A glutamine on a short helix sits at the heart of this binding site, touched by both chains of the antibody and surrounded by loops rich in acidic and polar residues. It belongs to our target, a eukaryotic ubiquitin-like domain-containing protein. The binder is an antibody Fv, made of a heavy and a light variable domain.

Target sequence: EVEYLNIRTVTQHGSEIFFKLKITTPFQKLMHAYCSRQGVSLSAVRFIFDGTDINETQTPAQLDMEDGDVIHVEVRQ

Starting design: VH: QVQLVQSGAEVKKPGASVKVSCKAFGYGSTLKNIHWVRQAPGQGLEWVGWIAGRRGYANYAQKFQGRVTMTRDTSISTAYMELSRLRSDDTAVYYCARLNIKILALGIWGQGTMVTVSS VL: DIQMTQSPSSVSASVGDRVTIACRASESISSFLNWYQQRPGKAPQLLIYAASKLHSGVPSRFSGSGSGTDFTLTINSLQPEDFATYYCQQNYGQSWTFGGGTKLEIK

Structure prediction before any mutation:
């Protein structure tokens, strides 16, 4: 049985969307769900944890994330 | 400053197991994510896998699945790597290294543990 | 697994020379590439992360470039302490892999 985290995505404007993710689940799931909900393409945004870009294949466990941790979402300009 | 200090050299026969320890020292000396990398004599670096210091979750390179077990003891800030059913081509220096999560790279390395597998 | 191929496997150079070492990934890894230096008898040390960013304390004569599949490490004005083996390493996926290494020898 694998731990779940509640992960907050926060935009430059302060909007928040919450995702619940197993610590072993690649971020692809979160990123695609975010993009689908927001009506944006994956290539149009950056996902950032603790100041560093993250990619689709990484997992919360790899980044040592904790419950309630924040992923910042920035629009590429 | 965190330092990683590994257990001493080991000599083993084929078929045996070896358990290498990696202890973190220094202010804020939590393990965090500990990676294990080995290097056979005269050869390059080979990633073995990693363990999460807090959660104990581990992930292993496919080559080592079924033979390697990574564990830790948070009370003494020590990570362990155990390799079973040893073969002569497991002879290598085994390094532990701590992930710097802010840069996603191995910034702090132990001194290495030589494991020699010979009959 | 993502394979990392380094070239050349060895290079001879003199103090003061400029050396470029190549690293190629078997599939795109964006900029998720690190470079390490290993001096004889020592543990590896981080030089560059995220393809091009110098780790704290690394001299400015080291630089990295590239993204996608093709990466380079450049050492300007070689110093005696730079004679070592250099490894690239991808951290894109859940399984990390190192290149085979490039040994830099004194000519």
């Amino acid at each position: 049985e694998v731990e779940y985290l509640n992960i907050r995505t926060v935009t430059q404007h302060g909007s928040e969307i919450f995702f619940k993710l197993k610590i072993t689940t690649p971020f692809q799931k979160l990123m695609h769900a975010y993009c689908s909900r927001q009506g944006v393409s994956l290539s149009a945004v950056r996902f950032i944890f603790d100041g560093t870009d993250i990619n689709e294949t990484q997992t919360p466990a790899q980044l040592d994330m904790e419950d309630g941790d924040v992923i910042h979402v920035e629009v590429r300009q | 400053q965190v330092q990683l200090v590994q257990s001493g050299a080991e000599v083993k026969k084929p078929g045996a197991s070896v358990k290498v320890s990696c202890k973190a020292f220094g202010y804020g000396s939590t393990l965090k994510n500990i990676h294990w990398v080995r290097q056979a004599p005269g050869q390059g670096l080979e990633w073995v896998g990693w363990i999460a210091g807090r959660r104990g979750y581990a992930n292993y390179a496919q080559k080592f699945q079924g033979r390697v077990t990574m564990t830790r003891d948070t009370s003494i800030s020590t990570a362990y790597m155990e390799l079973s059913r040893l073969r002569s081509d497991d002879t290598a220096v085994y390094y532990c290294a701590r992930l710097n999560i802010k840069i996603l790279a191995l910034g702090i390395w132990g001194q290495g543990t030589m494991v020699t597998v010979s009959s | 697994d993502i394979q990392m191929t380094q070239s050349p496997s060895s290079v001879s150079a003199s103090v003061g020379d400029r050396v470029t070492i190549a690293c190629r990934a078997s599939e795109s890894i964006s900029s998720f590439l690190n470079w390490y230096q290993q001096r004889p008898g020592k543990a590896p040390q981080l030089l560059i992360y995220a393809a091009s960013k110098l780790h704290s304390g690394v001299p400015s004569r080291f630089s990295g470039s590239g993204s996608g599949t093709d990466f380079t490490l450049t050492i300007n004005s070689l110093q005696p302490e730079d004679f070592a083996t250099y490894y690239c390493q991808q951290n894109y996926g859940q399984s990390w892999t190192f290149g085979g290494g490039t040994k830099l020898e004194i000519k």

All structures and binding outcomes here are computed, not measured. Each step makes one edit to the parent, meaning the best design so far. Binder residues are marked heavy or light, and numbering runs sequentially along each chain rather than following an antibody scheme.

## Step 1: heavy Y57Q

Problem: Heavy Y57Q: keep or toss, binding-wise?

Solution: Toss; predicted binding worsens. In the parent, heavy Y57 in CDR-H2 rests against target T24 and A61. The glutamine cannot be placed with confidence, so its contacts are unknown. A broad aromatic ring probably covers these small target side chains better than a flexible, polar amide can.

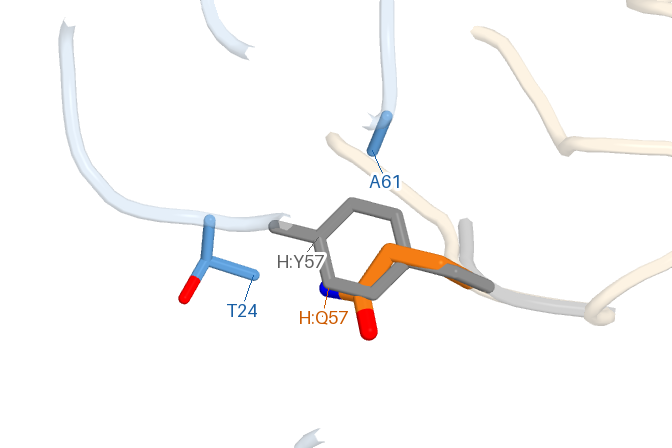
Heavy Y57Q beside target T24 and A61, with the old side chain in gray, the new one in orange and target residues in blue. In every panel, a dashed line is a polar contact in that particular model; only those that persist from model to model count as bonds in the text.

## Step 2: heavy L104N

Problem: Does heavy L104N leave affinity intact?

Solution: No, predicted affinity drops, and the parent stays. Heavy L104 in CDR-H3 lies against target T52 and L63, while the asparagine has no reliable modelled position. The two side chains are similar in size, which suggests that this patch prefers leucine for its nonpolar surface.

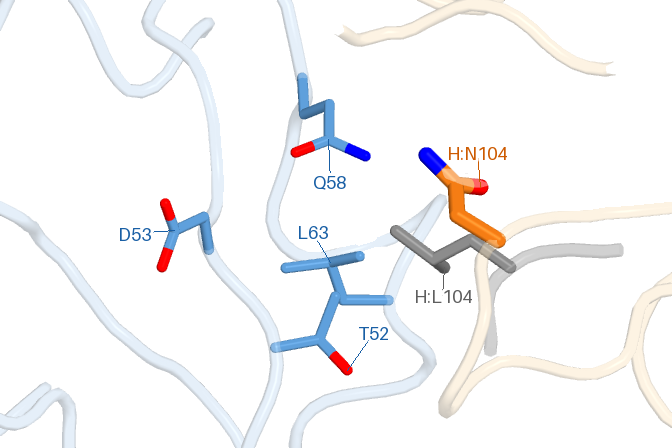
Heavy L104N with target T52, D53, Q58 and L63.

## Step 3: heavy K102S

Problem: How does heavy K102S compare with the parent in affinity?

Solution: It is predicted to outperform the parent and is carried forward. Heavy K102 in CDR-H3 leans on target D50 and uses its backbone to hydrogen-bond to target T52, but forms no salt bridge despite its charge. Serine trades those contacts for a hydrogen bond to D50. A short hydroxyl side chain may meet that carboxylate more neatly, with less flexibility to give up on binding.

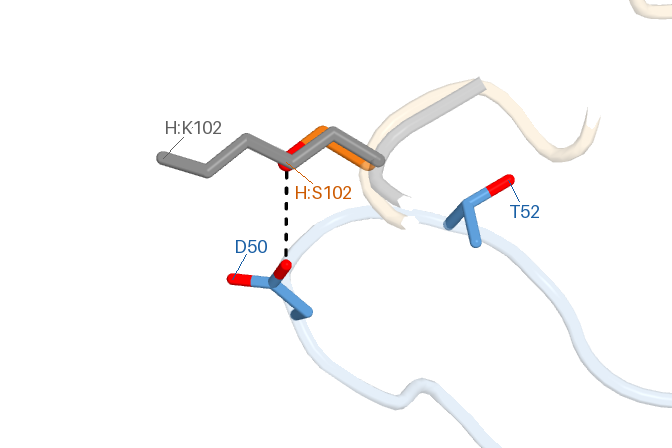
Heavy K102S with target D50 and T52.

## Step 4: heavy N33R

Problem: Does heavy N33R compromise binding relative to the parent?

Solution: Yes, predicted binding suffers badly, and the edit is dropped. Heavy N33 in CDR-H1 hydrogen-bonds to the backbone of target Q62, the central glutamine. No trustworthy arrangement emerges for the arginine. Since a short side chain already reaches the target's backbone, a much longer, charged one probably lacks room.

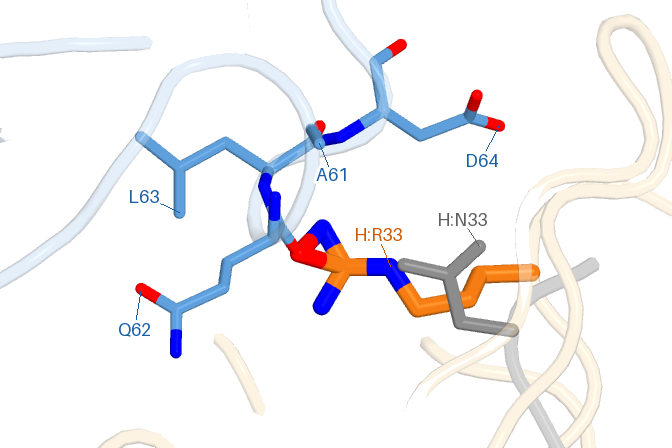
Heavy N33R with target A61, Q62, L63 and D64.

## Step 5: heavy N33V

Problem: Heavy N33V: keep or toss?

Solution: Keep; predicted binding improves, making this the new parent. Valine gives up the asparagine's hydrogen bond to the target Q62 backbone and settles against target D64. Elsewhere, heavy Y57 gains contact with target I23, and heavy R55 loses its salt bridge to D64.

An interface hydrogen bond has to repay the cost of pulling its partners away from water. A compact, nonpolar side chain may be the better bargain here, though the shifts around it could also contribute.

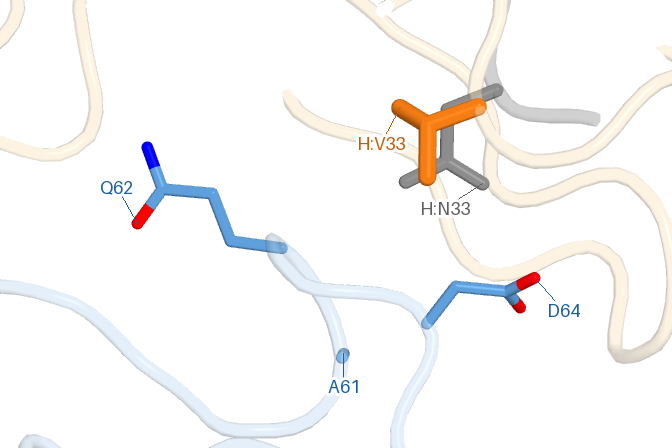
Heavy N33V with target A61, Q62 and D64.

## Step 6: light F32Y

Problem: Is affinity intact after light F32Y?

Solution: No, modelled affinity drops sharply, so phenylalanine stays. Light F32 in CDR-L1 lies across target D53, I54 and N55. Tyrosine holds on to N55 alone, and the backbone hydrogen bond from light G93 to target Q62 disappears too. The only addition is a hydroxyl, so the ring appears to sit too snugly to accept an extra polar group without disturbing its neighbors.

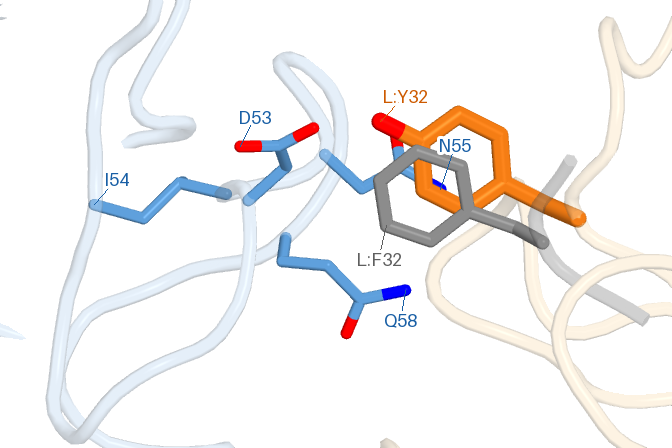
Light F32Y with target D53, I54, N55 and Q58.

## Step 7: light G93E

Problem: How does light G93E measure up against the parent?

Solution: Its predicted affinity falls short, and it is set aside. Light G93 in CDR-L3 hydrogen-bonds to target Q62 through its backbone. Glutamate loses that bond and only grazes target T57 and Q62. Glycine's small size and conformational freedom may be what lets the loop come close, and a negative charge is unlikely to help near an acidic surface.

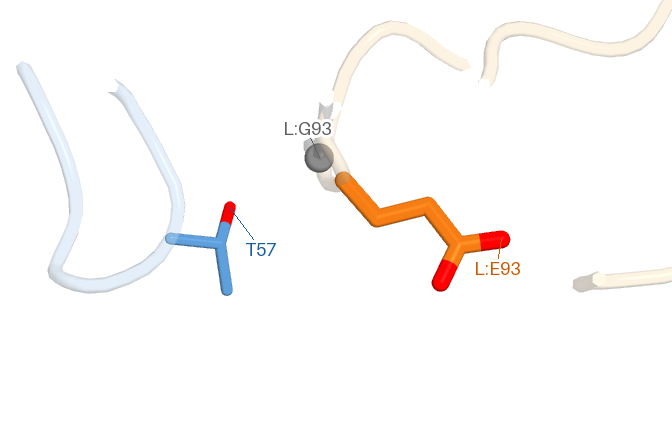
Light G93E with target T57.

## Step 8: heavy V33Q

Problem: Does heavy V33Q compromise binding?

Solution: Yes, by a wide margin in the prediction, so valine stays. Glutamine replaces valine's contact with target D64 with a hydrogen bond to the target Q62 backbone. Around it, heavy R54 loses its hydrogen bond to the D64 backbone, heavy Y57 loses target I23, and heavy I101 moves from target F49 to L63 and D64.

Recovering the bond that asparagine made is evidently not enough. With arginine also faring poorly, the likely lesson is that long side chains here unsettle the surrounding loops.

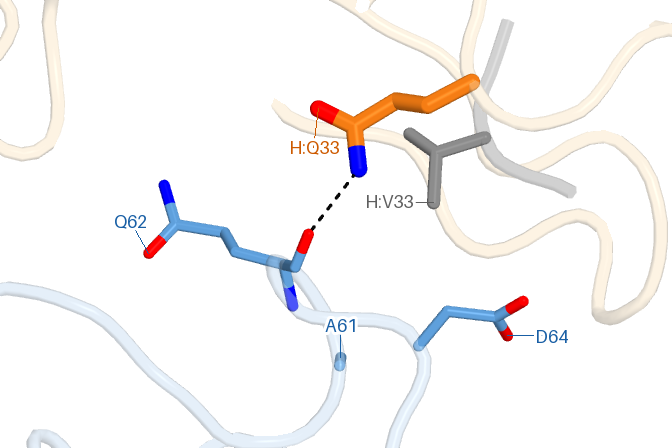
Heavy V33Q with target A61, Q62 and D64.

## Step 9: heavy S102R

Problem: Heavy S102R: keep or toss, as far as binding goes?

Solution: Toss; computed binding worsens. Arginine turns serine's hydrogen bond with target D50 into a salt bridge, but neighboring heavy I101 loses contact with target F49. The charge pair may not repay that lost packing and the cost of ordering a long side chain. Both lysine and arginine rank below serine here, despite the acid facing them.

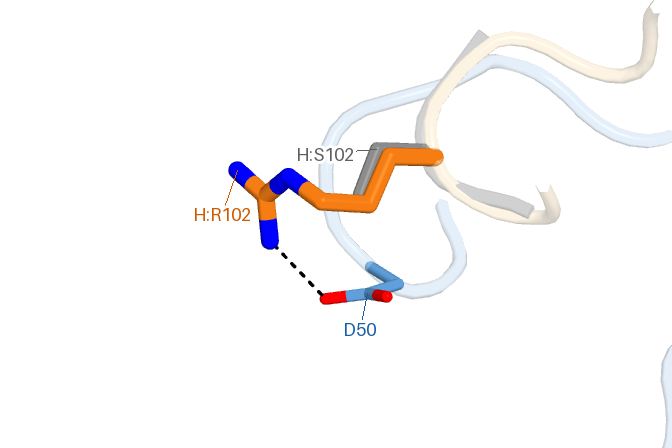
Heavy S102R with target D50.

## Step 10: light F32H

Problem: Does light F32H leave affinity intact?

Solution: No, predicted affinity falls steeply, and the parent is unchanged. Where phenylalanine covers target D53, I54 and N55, histidine just brushes N55. As with tyrosine, light G93 loses its backbone hydrogen bond to target Q62. Being aromatic seems insufficient at this position, which appears to need phenylalanine's particular shape and nonpolar ring.

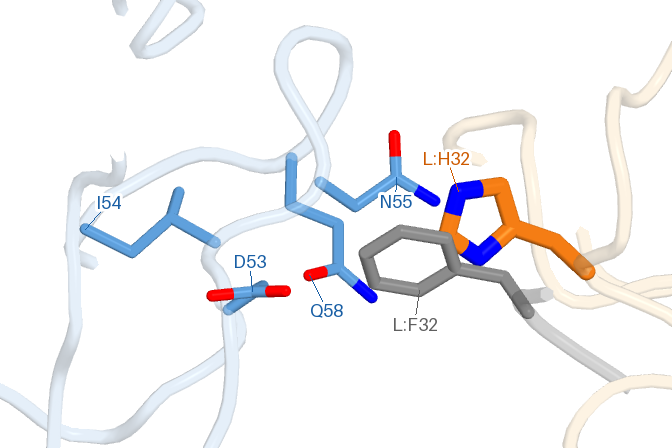
Light F32H with target D53, I54, N55 and Q58.

## Step 11: heavy Y57N

Problem: Where does heavy Y57N stand relative to the parent?

Solution: It falls far short in predicted affinity and is not kept. In this parent, heavy Y57 spans target I23, T24 and A61. The asparagine's placement is too uncertain to read contacts from. Both amides tried here lose to tyrosine, supporting the idea that this patch rewards a large, flat surface.

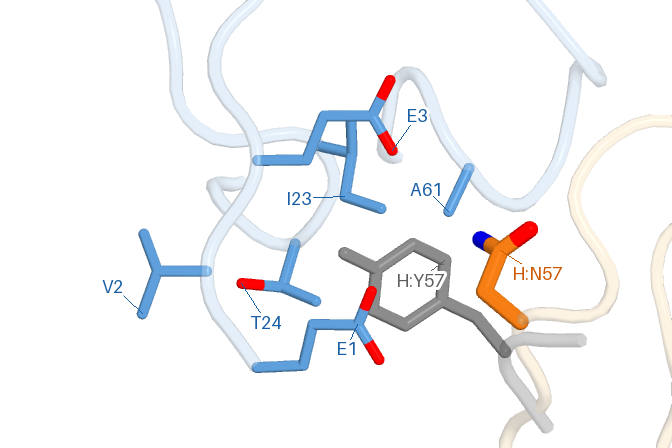
Heavy Y57N with target residues including E3, I23, T24 and A61.

## Step 12: light N91S

Problem: Does light N91S compromise binding relative to the parent?

Solution: No, predicted binding is about the same, and the parent keeps its asparagine. Either residue at this CDR-L3 position hydrogen-bonds to target Q58 through its own backbone. That probably explains the tolerance, since exchanging one small polar side chain for another leaves the bonding atoms in place.

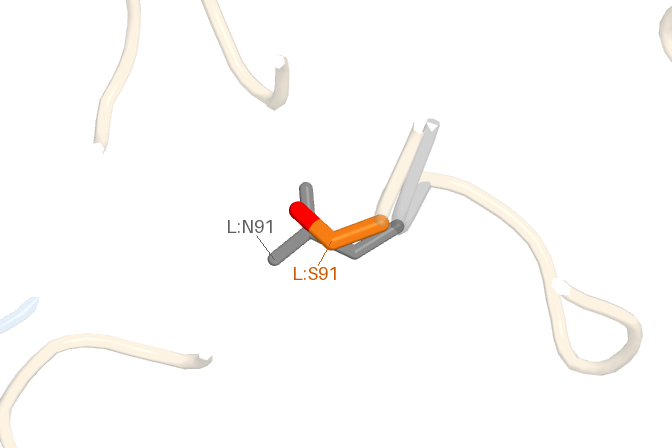
Light N91S, with no target residue near enough to be drawn.

## Step 13: heavy S102Y

Problem: Keep or toss heavy S102Y?

Solution: Toss; binding is predicted to be much worse. Serine hydrogen-bonds to target D50, whereas tyrosine finds no dependable placement. Tyrosine also has a hydroxyl, but carries it at the far end of a rigid ring. Taken with lysine and arginine, this suggests that small size matters here.

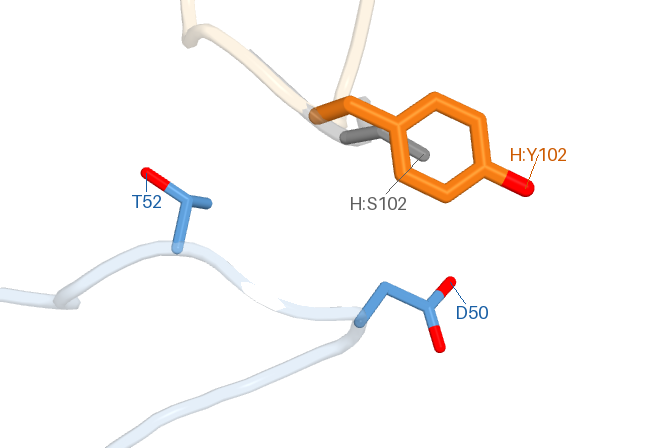
Heavy S102Y with target D50 and T52.

## Step 14: heavy R55A

Problem: Does heavy R55A leave affinity unchanged?

Solution: No, predicted affinity actually increases, and the edit joins the parent. Heavy R55 in CDR-H2 lies against target E3 and I23, forms a salt bridge with E3 and hydrogen-bonds to the backbone of target M65. Alanine only skims E3 and I23.

Next door, heavy R54 takes over the E3 salt bridge, giving up its bridges to target D64 and E66 and its hydrogen bond to the D64 backbone. The contacts alone do not explain the gain. One possibility is that adjacent arginines crowd and repel each other, so one fits better alone.

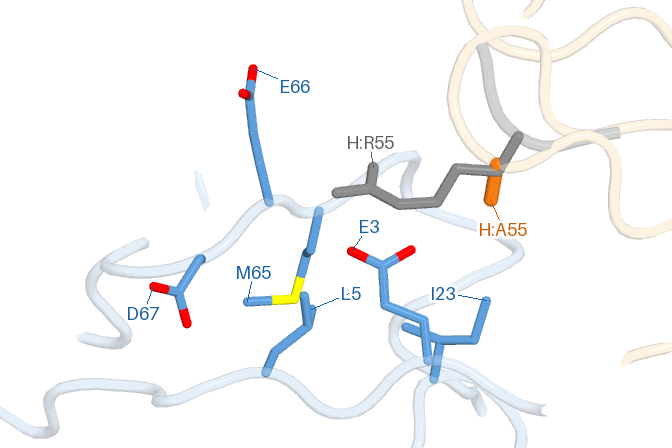
Heavy R55A with target residues including E3, I23, M65 and E66.

## Step 15: heavy R54Y

Problem: How does heavy R54Y compare with the parent in affinity?

Solution: It is predicted to fall far short, so arginine stays. Heavy R54 now pairs with target E3, hydrogen-bonds to the target M65 backbone and rests on target E66. Tyrosine touches target V2 and E66 and bonds to target D64 through its backbone, but loses the links to E3 and M65. This acidic corner probably needs the positive charge that the remaining arginine supplies.

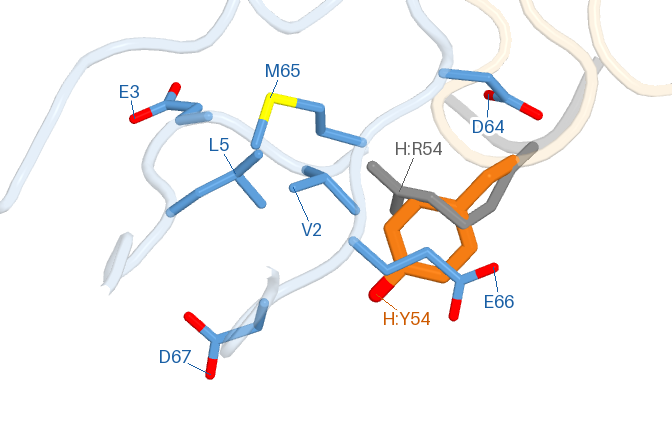
Heavy R54Y with target residues including V2, E3, D64, M65 and E66.

## What this target wants

The best design overall carries heavy N33V/R55A/K102S, with the light chain unchanged. Its predicted binding is far better than the starting design's, and its interface is modelled with confidence.

Final design: VH: QVQLVQSGAEVKKPGASVKVSCKAFGYGSTLKVIHWVRQAPGQGLEWVGWIAGRAGYANYAQKFQGRVTMTRDTSISTAYMELSRLRSDDTAVYYCARLNISILALGIWGQGTMVTVSS VL: DIQMTQSPSSVSASVGDRVTIACRASESISSFLNWYQQRPGKAPQLLIYAASKLHSGVPSRFSGSGSGTDFTLTINSLQPEDFATYYCQQNYGQSWTFGGGTKLEIK

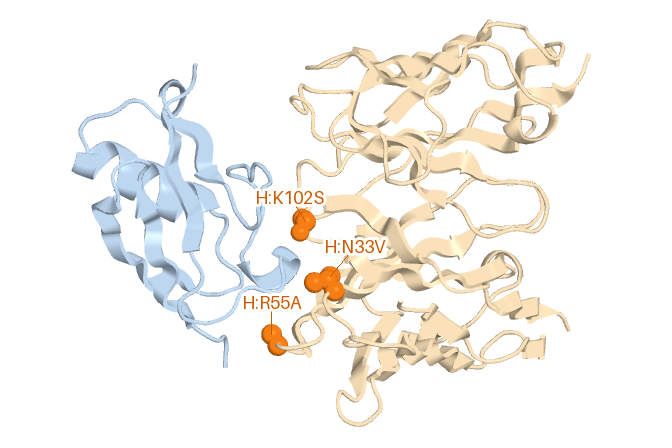
The whole final complex, with the target in pale blue, the binder in pale orange and the side chains that differ from the start as orange spheres.

The predictions favor aromatic and nonpolar side chains at the main packing positions: light F32 across target D53, I54 and N55, heavy Y57 over target T24 and A61, and heavy L104 against target T52. Heavy W50, on target A61 and Q62, and heavy I101, on target F49 and D50, add to that surface, though no edit tests them directly.

Elsewhere they favor small residues: a nonpolar valine at heavy 33 against target L63 and D64, a serine at heavy 102 to hydrogen-bond with target D50, and a glycine at light 93 whose backbone reaches target Q62. Light 91 also works through its backbone and accepts asparagine or serine. Its untested neighbors, light Y92 and Q94, hold the target loop at N55, T57 and T59.

For the acidic corner around target E3 and E66, the predictions favor a single arginine at heavy 54 with alanine beside it at heavy 55. They argue against long or bulky side chains at heavy 33 and 102, even ones that offer a hydrogen bond or salt bridge. They also disfavor amides at heavy 57 and 104, more polar rings at light 32, glutamate at light 93, and trading the charge at heavy 54 for a tyrosine.